Interviewer: The target is large ribosomal subunit protein eL18 from Picrophilus torridus: MSVKVEKKTDSYLKDTIQKLLERSRESGSVFWRDIAIRLSSSRKNYATVNLGKLQRIASDDDIIVIPGYLLSSGVFNKKIKVSAFKISEKALKKLNDAGSEFVNLVDLASENPKGTNIKIIR

The starting design is a 90-residue minibinder: EVTVDIEQISDKIGIVTVYDENGNVLATAEVELQDNGLFKLTITVDGKTYTWDNLDADEARAFIWVYTDVDIDVEEDDNGKLVLRLELDQ

Structure prediction before any mutation:
Amino acid sequence: MSVKVEKKTDSYLKDTIQKLLERSRESGSVFWRDIAIRLSSSRKNYATVNLGKLQRIASDDDIIVIPGYLLSSGVFNKKIKVSAFKISEKALKKLNDAGSEFVNLVDLASENPKGTNIKIIR
Amino acid sequence: EVTVDIEQISDKIGIVTVYDENGNVLATAEVELQDNGLFKLTITVDGKTYTWDNLDADEARAFIWVYTDVDIDVEEDDNGKLVLRLELDQ
């Protein structure tokens, strides 16, 4: 059966999913597999999280993964490690000014292959 | 714009072929429903071949999308047959 299909390409998204899937199969990690599958689904399923939400629910020294977007709204002064699919420029600045660290998903998966002690925030 | 062809080789094996506007093959994905109910996937794209075994349906769908840009739902039907279905954008 042959059908014409419009090609949809987001190279950063595809690279992220590919690498998360590869790393999850190497480590046996259910955590990174679940993140990869979530990102491969419809974009309406992506989380959108403002720093104000992290201020309310995160504790200092938390390691946090957001399966989606990290945005800048709200007061933020926690000291955490956070990872997301994408982060706004403003959010990155606020995060760094607070003494926190942003790490992209693939790099965090390399550092923490099993996903140990990571909180998922939506 | 690409053309997607799905060919059922047997009850357990199907091949997805992706063509460009000129009819050149951009990628192929061979899917096999294994005896254990999981999937083996072999993708050829850009002159490179990738193979995975023991994938669940979600993993197979994700790998096909990542390497081919085409969304193919991968399932086993009630009769133990492989089903490949092109998913239109939802």
């Amino acid at each position: 059966m042959s059908v014409k299909v419009e090609k949809k390409t987001d190279s950063y998204l595809k690279d992220t999913i590919q690498k998360l899937l590869e790393r999850s199969r190497e480590s046996g990690s259910v955590f990174w597999r679940d993140i990869a599958i979530r990102l491969s689904s419809s974009r309406k399923n992506y989380a959108t999280v403002n720093l104000g939400k992290l201020q309310r629910i995160a504790s200092d020294d938390d390691i946090i993964v957001i399966p989606g977007y990290l945005l800048s709204s709200g007061v933020f002064n926690k000291k955490i490690k956070v990872s997301a699919f994408k982060i706004s420029e403003k959010a990155l600045k606020k995060l760094n000014d607070a003494g926190s660290e942003f790490v992209n998903l693939v790099d965090l998966a390399s550092e923490n292959p099993k996903g140990t002690n990571i909180k998922i925030i939506r | 714009e690409v053309t997607v062809d799905i060919e059922q080789i047997s009850d357990k094996i199907g091949i997805v072929t992706v063509y460009d506007e000129n009819g050149n093959v951009l990628a192929t994905a061979e899917v096999e429903l294994q005896d254990n109910g999981l999937f083996k996937l072999t993708i050829t794209v850009d002159g490179k071949t990738y193979t995975w075994d023991n994938l669940d349906a979600d993993e197979a769908r994700a790998f096909i999308w990542v390497y081919t840009d085409v969304d193919i739902d991968v399932e086993e039907d009630d009769n133990g047959k492989l089903v490949l279905r092109l998913e239109l954008d939802q």

Where do they meet?

Designer: The binder's first strand pairs with target Met1 to Val5. Its helix lies against target Leu13, Lys14, Ile17, Gln18 and Leu21, while acidic side chains reach target Lys14, Arg25 and Arg33. Every structure and outcome here is a model's prediction, plausible but unverified by measurement.

Interviewer: The first step makes four binder substitutions: Val2Trp, Asp5Gln, Phe63Tyr and Trp65Glu. On the target, Val2 pairs with Val5, Asp5 bonds to Met1 and Ser2, Phe63 touches Leu21 and Arg25, and Trp65 covers Leu13, Lys14 and Ile17. Gain, loss, or wash?

Designer: A predicted loss, with no reliable placement for the binder. Glutamate may suit the greasy Leu13 and Ile17 patch poorly, though any of the four could contribute.

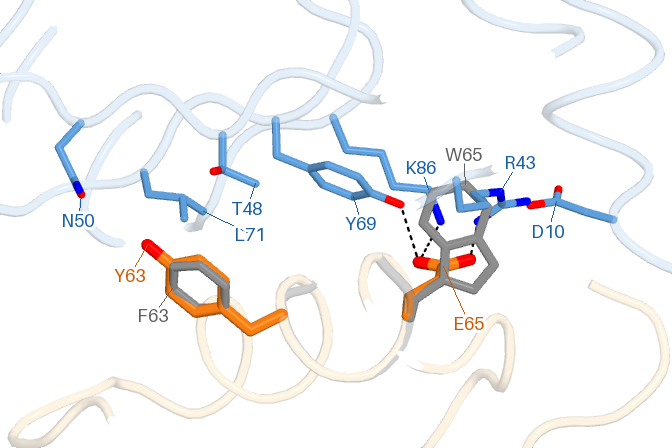
Trp65Glu and Phe63Tyr, with the old binder overlaid on the new pose: old side chains gray, new ones orange, and target residues, including Arg43 and Tyr69, blue. Throughout, dashed lines are the polar contacts of just the one model drawn; the discussion ignores those that don't recur across predictions.

Interviewer: Back on the starting design, Glu1 touches target Lys4, and Asp56 forms a salt bridge with target Arg33. Do Glu1His, Asp56Ile and Trp65Tyr improve binding?

Designer: Yes, by a large predicted margin, making this the current lead. His1 meets target Glu6, Ile56 rests against Arg33, and Tyr65 keeps Lys14 and Ile17. Isoleucine may suit arginine's hydrocarbon stem, and the smaller ring may fit more easily, but their effects can't be separated.

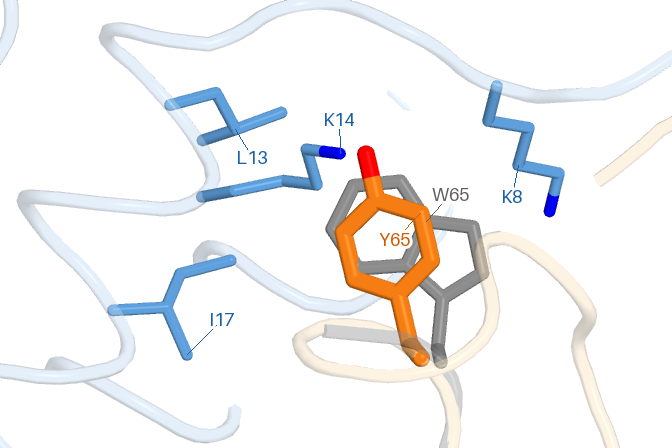
Trp65Tyr beside target Lys8, Leu13, Lys14 and Ile17.

Interviewer: Phe63Trp, Val70Asn and Glu75Ser: good idea or bad? Only Phe63 has steady partners, target Leu21 and Arg25.

Designer: Neither, really. Predicted binding holds steady, so the lead stays. Trp63 touches target Gln18 and Leu21, and binder Trp52 meets Arg25 as binder Asp53 and Leu55 release it. The trades may cancel.

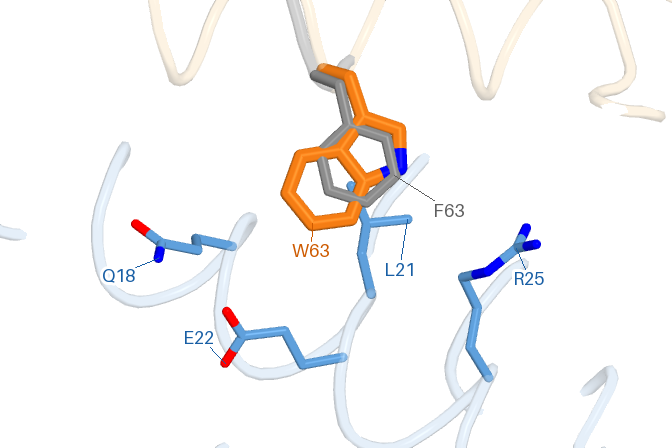
Phe63Trp beside target Gln18, Leu21, Glu22 and Arg25.

Interviewer: Would a variant with Asp5Phe, Asp53Gln, Leu55Glu and Asp58Gly beat the current lead? Asp5 bonds to target Ser2, Asp53 and Leu55 contact target Arg25, and Asp58 touches target Ile37.

Designer: Probably not; it's expected to fall far short, although Glu55 gains a salt bridge to Arg25. Positions 5 and 53 lose their hydrogen bonds, and Gly58 only grazes the target. Glycine may also loosen the helix.

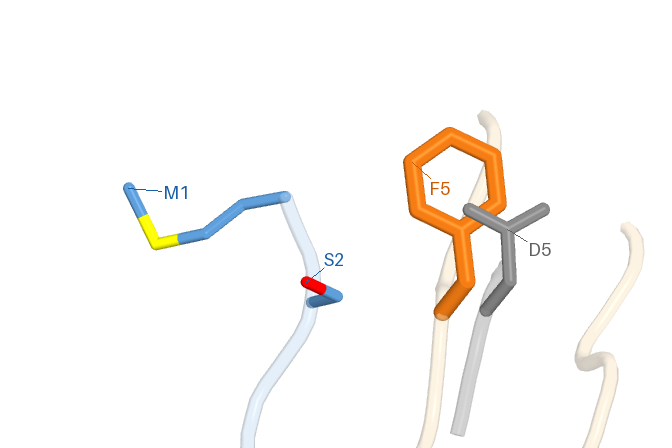
Asp5Phe beside target Met1 and Ser2.

Interviewer: Would Phe63Trp, Thr68Ser, Asp71Asn and Glu75Ser raise or lower binding? Again, only Phe63 has steady contacts, with target Leu21 and Arg25.

Designer: Raise it, the model predicts, and all four carry forward. Trp63 lies against target Gln18 and Leu21, binder Trp52 reaches Arg25, and Ser68 and Asn71 brush target Lys7 and Ser40 respectively. Phe63Trp and Glu75Ser also appear in the neutral step, so the difference may lie in Thr68Ser, Asp71Asn or keeping Val70.

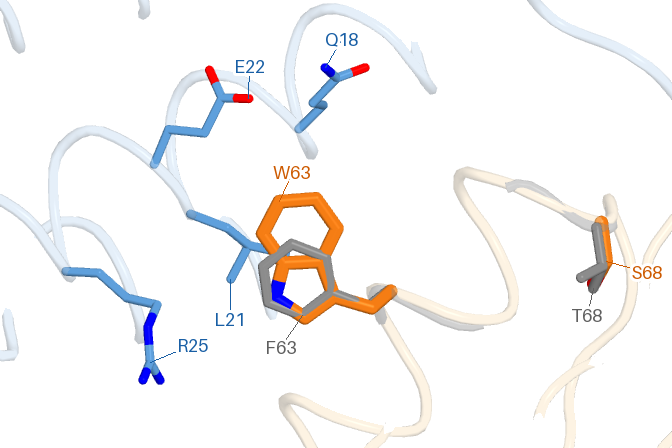
Phe63Trp and Thr68Ser with target Gln18, Leu21, Glu22 and Arg25.

Interviewer: Quick check on Val4Leu, Glu59Tyr, Ser68Glu and Asp89Trp. Val4 pairs with target Val3, Glu59 bridges target Arg25 and Arg33, Ser68 grazes target Lys7, and Asp89 has no steady partner. Gain, loss, or wash?

Designer: A large predicted loss, with no dependable pose. Removing the salt bridges to both arginines is one plausible cause.

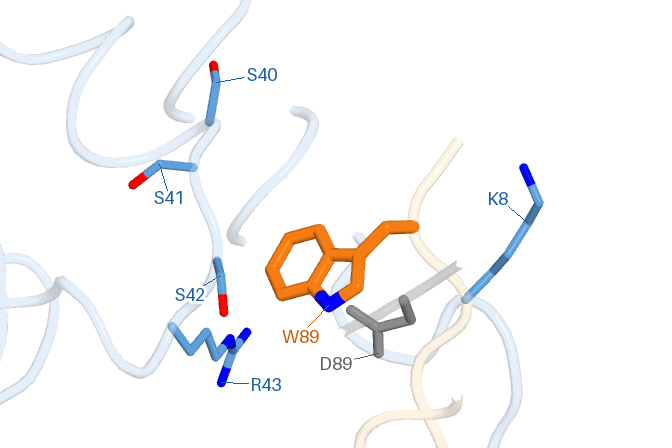
Asp89Trp with target Lys8 and Ser40 to Arg43.

Interviewer: Do Asp53Trp, Ala62Asn, Trp63Lys and Asp69Ser improve binding? Asp53 holds target Arg25, Ala62 and Trp63 sit by target Leu21, and Asp69 bridges target Lys7 and Lys14 while bonding to Thr9.

Designer: No, predicted binding is far worse, and the placement is uncertain. Removing two acids and adding a lysine probably suits this basic surface badly.

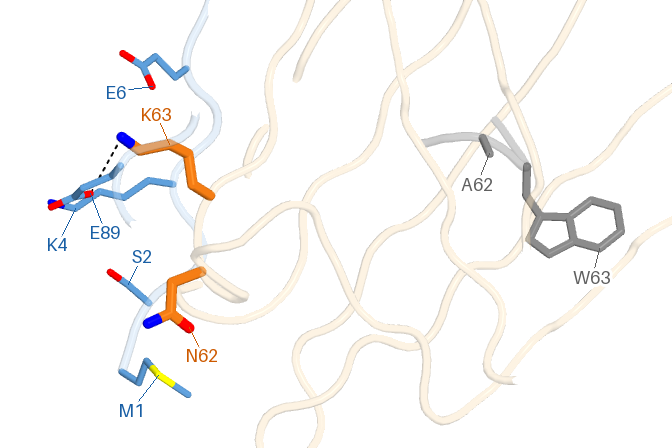
Trp63Lys and Ala62Asn, with the old binder overlaid on the new pose, near target Met1, Ser2, Lys4 and Glu6.

Interviewer: Asn22Asp, Thr44Ile, Asp69Gly and Lys81Arg: good idea or bad? Only Asp69 engages the target, at Lys7, Thr9 and Lys14.

Designer: Bad; computed binding drops sharply. Gly69 makes a backbone hydrogen bond with target Lys8, but the salt bridges vanish. That is the likeliest cause, though the other substitutions could affect the fold.

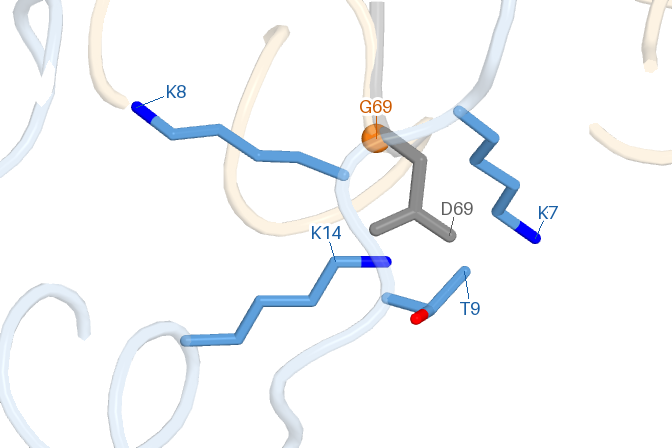
Asp69Gly beside target Lys7, Lys8, Thr9 and Lys14.

Interviewer: Would Thr3Ile, Asp5Trp, Val66Gln and Leu86Trp beat the current lead? Thr3, Asp5 and Leu86 lie along the target's opening strand, and Val66 rests on target Ile17 and Gln18.

Designer: Probably not; the prediction is far worse, without a settled pose. The tryptophans may crowd the strand pairing, while glutamine brings a polar group to a hydrophobic contact.

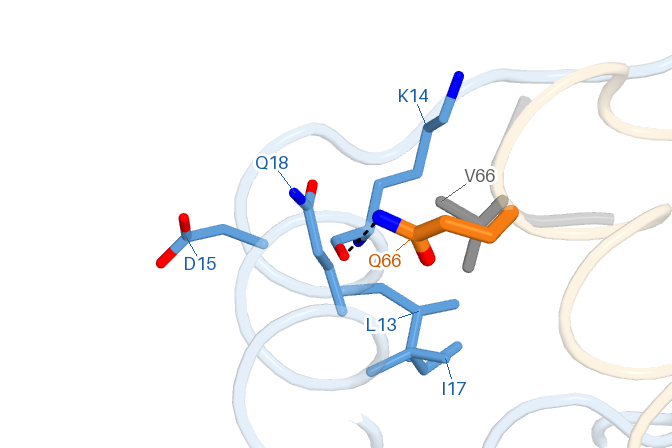
Val66Gln with target Leu13, Lys14, Ile17 and Gln18.

Interviewer: Tyr50Arg, Val70Asn and Glu76Val replace residues with no steady target contact. Would they raise or lower binding?

Designer: Neither, in the model, so the lead stands. Asn70 skims target Val5, and binder Leu88 gains target Val3 and Val5, perhaps offset by binder Glu59 losing its bridge to Arg25.

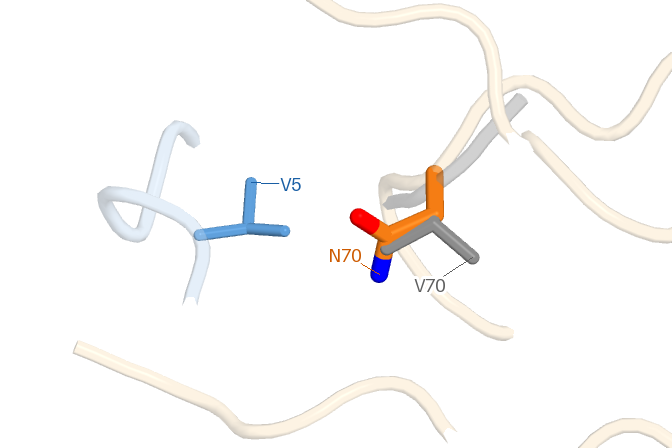
Val70Asn beside target Val5.

Interviewer: Take His1Gly, Val2Ile, Trp63Tyr and Tyr65Leu. His1 and Val2 line target Lys4 to Lys7, Trp63 touches target Gln18 and Leu21, and Tyr65 covers target Leu13, Lys14 and Ile17. Gain, loss, or wash?

Designer: A predicted loss. Ile2 preserves the strand pairing and Tyr63 keeps Leu21, but Gly1 makes little contact, and Leu65 shifts to target Thr9 and Ser40. The patch it leaves may prefer an aromatic ring.

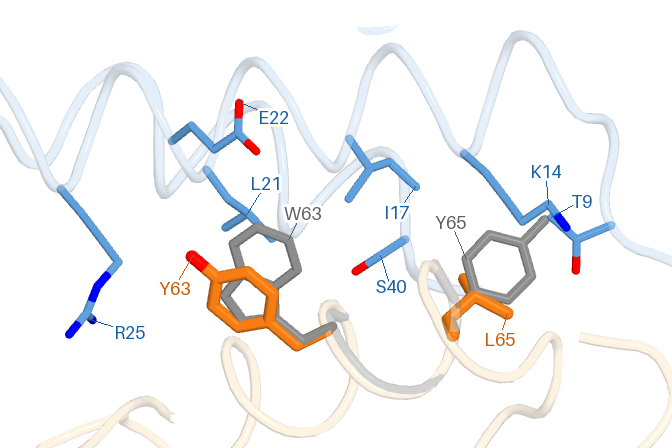
Tyr65Leu and Trp63Tyr with target Thr9, Ile17, Leu21, Arg25 and Ser40.

Interviewer: Do His1Asp, Tyr65Phe, Asp69Gly and Lys81Arg improve binding? His1 and Tyr65 have those same contacts, Asp69 holds target Lys7, Thr9 and Lys14, and Lys81 has no partner.

Designer: No, they make predicted binding worse. Phe65 still covers its patch, but Asp1 only grazes the strand, and Gly69 again trades salt bridges for a backbone bond to target Lys8. I suspect the missing acid at 69, although Lys81Arg accompanies it both times.

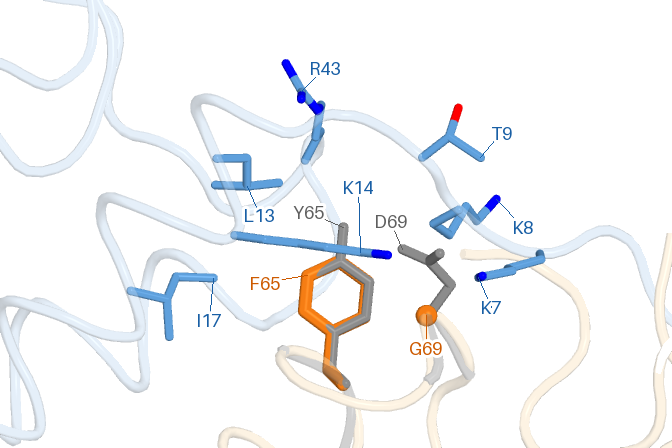
Tyr65Phe and Asp69Gly with target Lys7, Lys8, Leu13, Lys14 and Ile17.

Interviewer: Tyr50Arg, Val70Asn and Leu82Val, all at positions without steady target contact: good idea or bad?

Designer: Neither; modelled binding holds, and so does the lead. Asn70 and binder Leu88 reach target Val5 while binder His1 leaves it, possibly an even exchange.

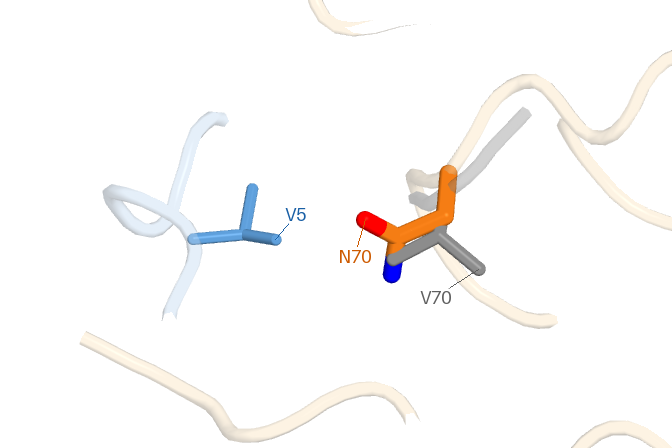
Val70Asn with target Val5.

Interviewer: Would Tyr50Arg, Val70Asn, Asp73Ala and Glu76Val beat the current lead? None of the old residues steadily touches the target.

Designer: Most likely, by a slight predicted margin, and all four are kept. Asn70 and binder Leu88 again reach target Val5, while binder Asp69 releases target Lys7. Only Asp73Ala separates this from the earlier neutral trio with Glu76Val. Ala73 has no steady partner, so any benefit is presumably indirect.

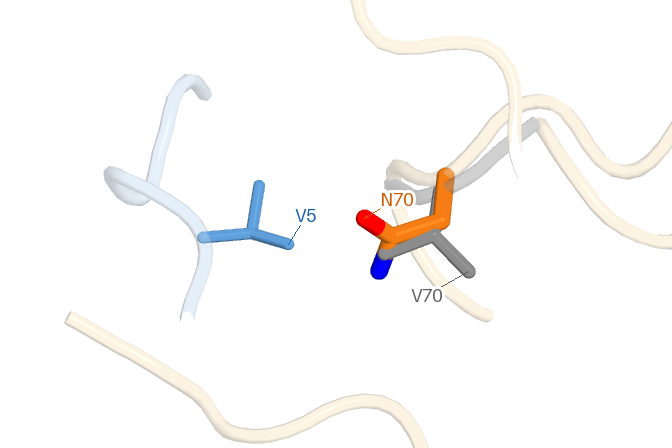
Val70Asn next to target Val5.

Interviewer: Would Ile43Val, Ala73Ser, Ser75Glu and Val76Glu raise or lower binding? These positions also lack steady target contacts.

Designer: Lower it greatly, the model predicts. The new residues stay off the target, yet binder Val2 switches its backbone pairing from target Val5 to Lys7. Changes elsewhere in the binder may disturb the strand alignment, though the contacts don't show how.

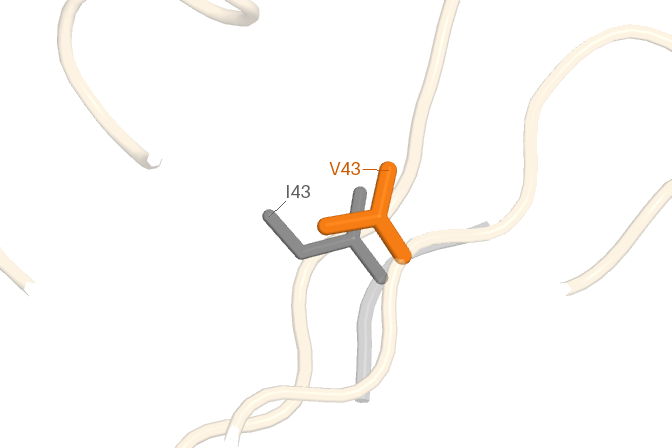
Ile43Val, with no target residue close enough to draw.

Interviewer: Now Asp5Ser, Leu55Glu, Ala62Leu and Val66Ile. Asp5 bonds to target Ser2, Leu55 grazes target Arg25, Ala62 skims target Ile17, Leu21 and Ser40, and Val66 touches Ile17 and Gln18. Gain, loss, or wash?

Designer: A large predicted loss, with no trustworthy pose. Larger side chains at 62 and 66 may keep the helix from seating, but neither is tested alone.

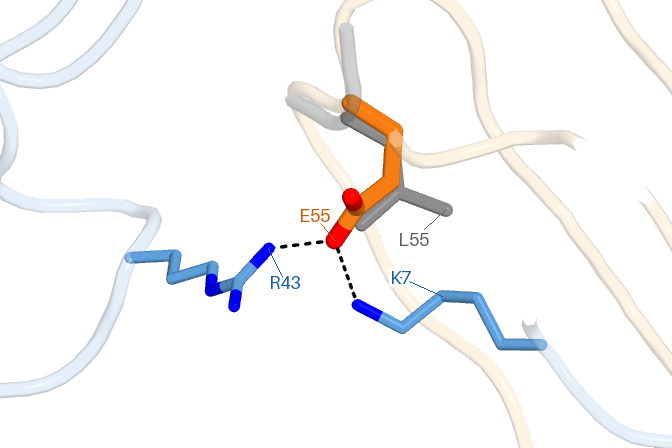
Leu55Glu, with the old binder overlaid on the new pose, near target Lys7 and Arg43.

Interviewer: Do His1Gly, Arg61Lys and Asn70Glu improve binding? His1 touches target Val5 and Glu6, Arg61 hydrogen-bonds to target Ser40, and Asn70 brushes Val5.

Designer: No, the prediction is roughly neutral, and they aren't kept. Gly1 and Glu70 graze Val5, Lys61 loses Ser40, and binder Asp69 regains target Lys7. The lost contacts seem dispensable or compensated.

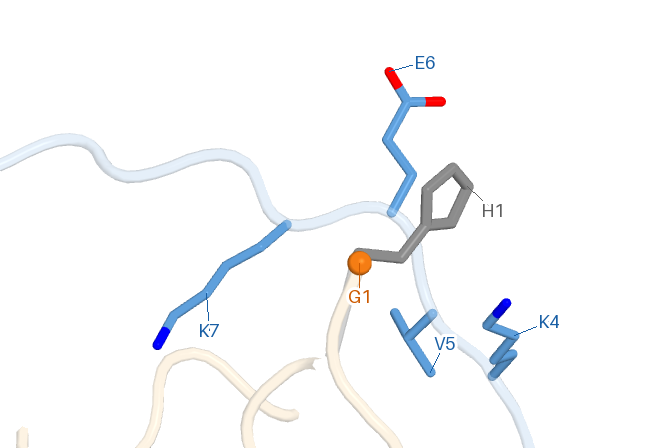
His1Gly beside target Lys4 to Lys7.

Interviewer: Trp52Asp, Leu55Glu and Ile56Thr: good idea or bad? Trp52 lies against target Arg25, Leu55 grazes it, and Ile56 rests on target Arg33.

Designer: Bad; expected binding falls steeply, and no clear pose emerges. Acids look attractive near arginines, but this region may need nonpolar packing, for the interface or for the binder's own fold.

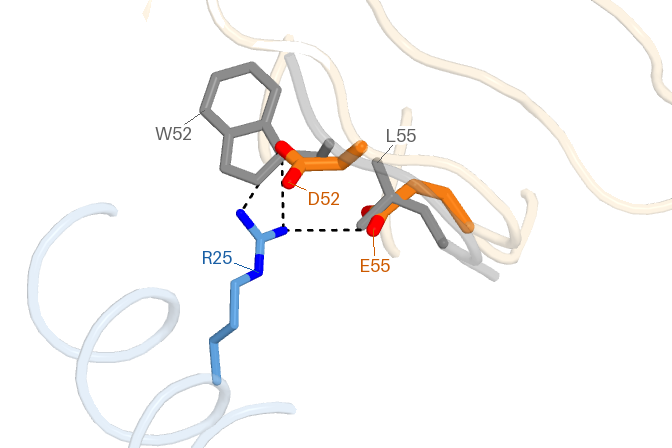
Trp52Asp and Leu55Glu with target Arg25.

Interviewer: Would Leu33Lys, Ile56Asp, Tyr65Phe and Asn70Gln beat the current lead? Binder Leu33 has no steady partner, Ile56 touches target Arg33, Tyr65 covers target Leu13, Lys14 and Ile17, and Asn70 skims target Val5.

Designer: Probably not; it's predicted to fall far short. Asp56 restores the salt bridge to Arg33, but Phe65 leaves Lys14, and binder Asp53 and Arg61 lose their hydrogen bonds to the target. This fits a preference for isoleucine at 56, although Leu33Lys could also unsettle the fold.

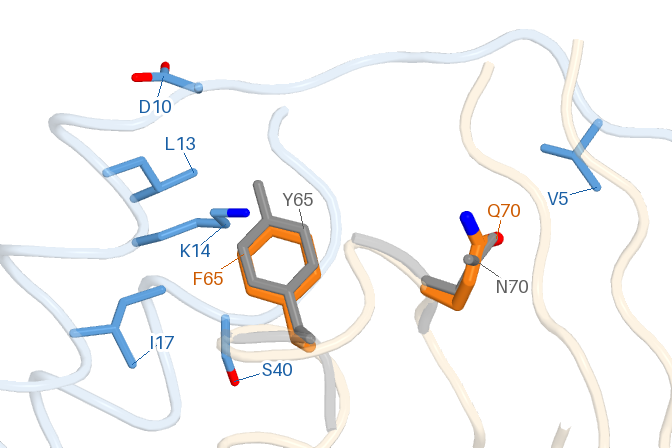
Tyr65Phe and Asn70Gln with target Val5, Leu13, Lys14, Ile17 and Ser40.

Interviewer: Which design comes out best overall?

Designer: The one combining Glu1His, Asp56Ile and Trp65Tyr; then Phe63Trp, Thr68Ser, Asp71Asn and Glu75Ser; then Tyr50Arg, Val70Asn, Asp73Ala and Glu76Val. It is predicted to bind far better than the start, with a confidently modelled interface.

Its sequence is: HVTVDIEQISDKIGIVTVYDENGNVLATAEVELQDNGLFKLTITVDGKTRTWDNLIADEARAWIYVYSDNNIAVSVDDNGKLVLRLELDQ

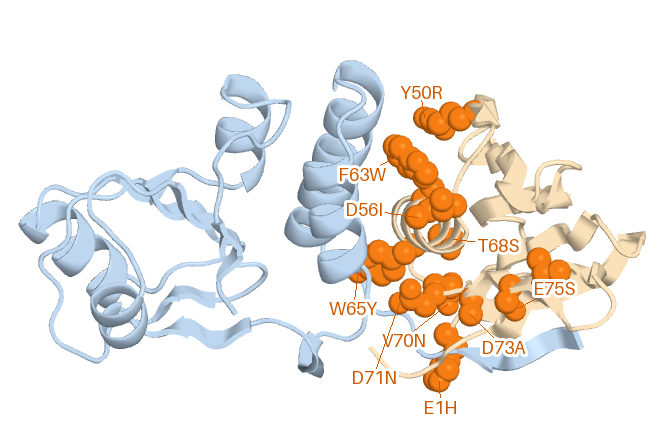
The final complex, with the target pale blue, the binder pale orange, and side chains that differ from the start as orange spheres.

Interviewer: So what does this target want from a binder?

Designer: The predictions favor a strand whose Val2, Val4 and Ile6 pair backbones with target Val5, Val3 and Met1, with Asp5 bonding to target Ser2. On the helix, they favor Tyr65 over target Leu13, Lys14 and Ile17, an aromatic at 63 against target Leu21, and compact Ala62 and Val66. Acids fit particular spots: Glu59 between target Arg25 and Arg33, and Asp69 by target Thr9 and Lys14. Those arginines also appear to welcome nonpolar packing from binder Trp52 and Ile56.

Since the substitutions come in groups, these preferences are inferences. The predictions argue against bulky additions along the paired strand, removing the acids at 5, 59 or 69, losing the ring at 65, and putting acids at 52, 55 or 56 simply because an arginine is near.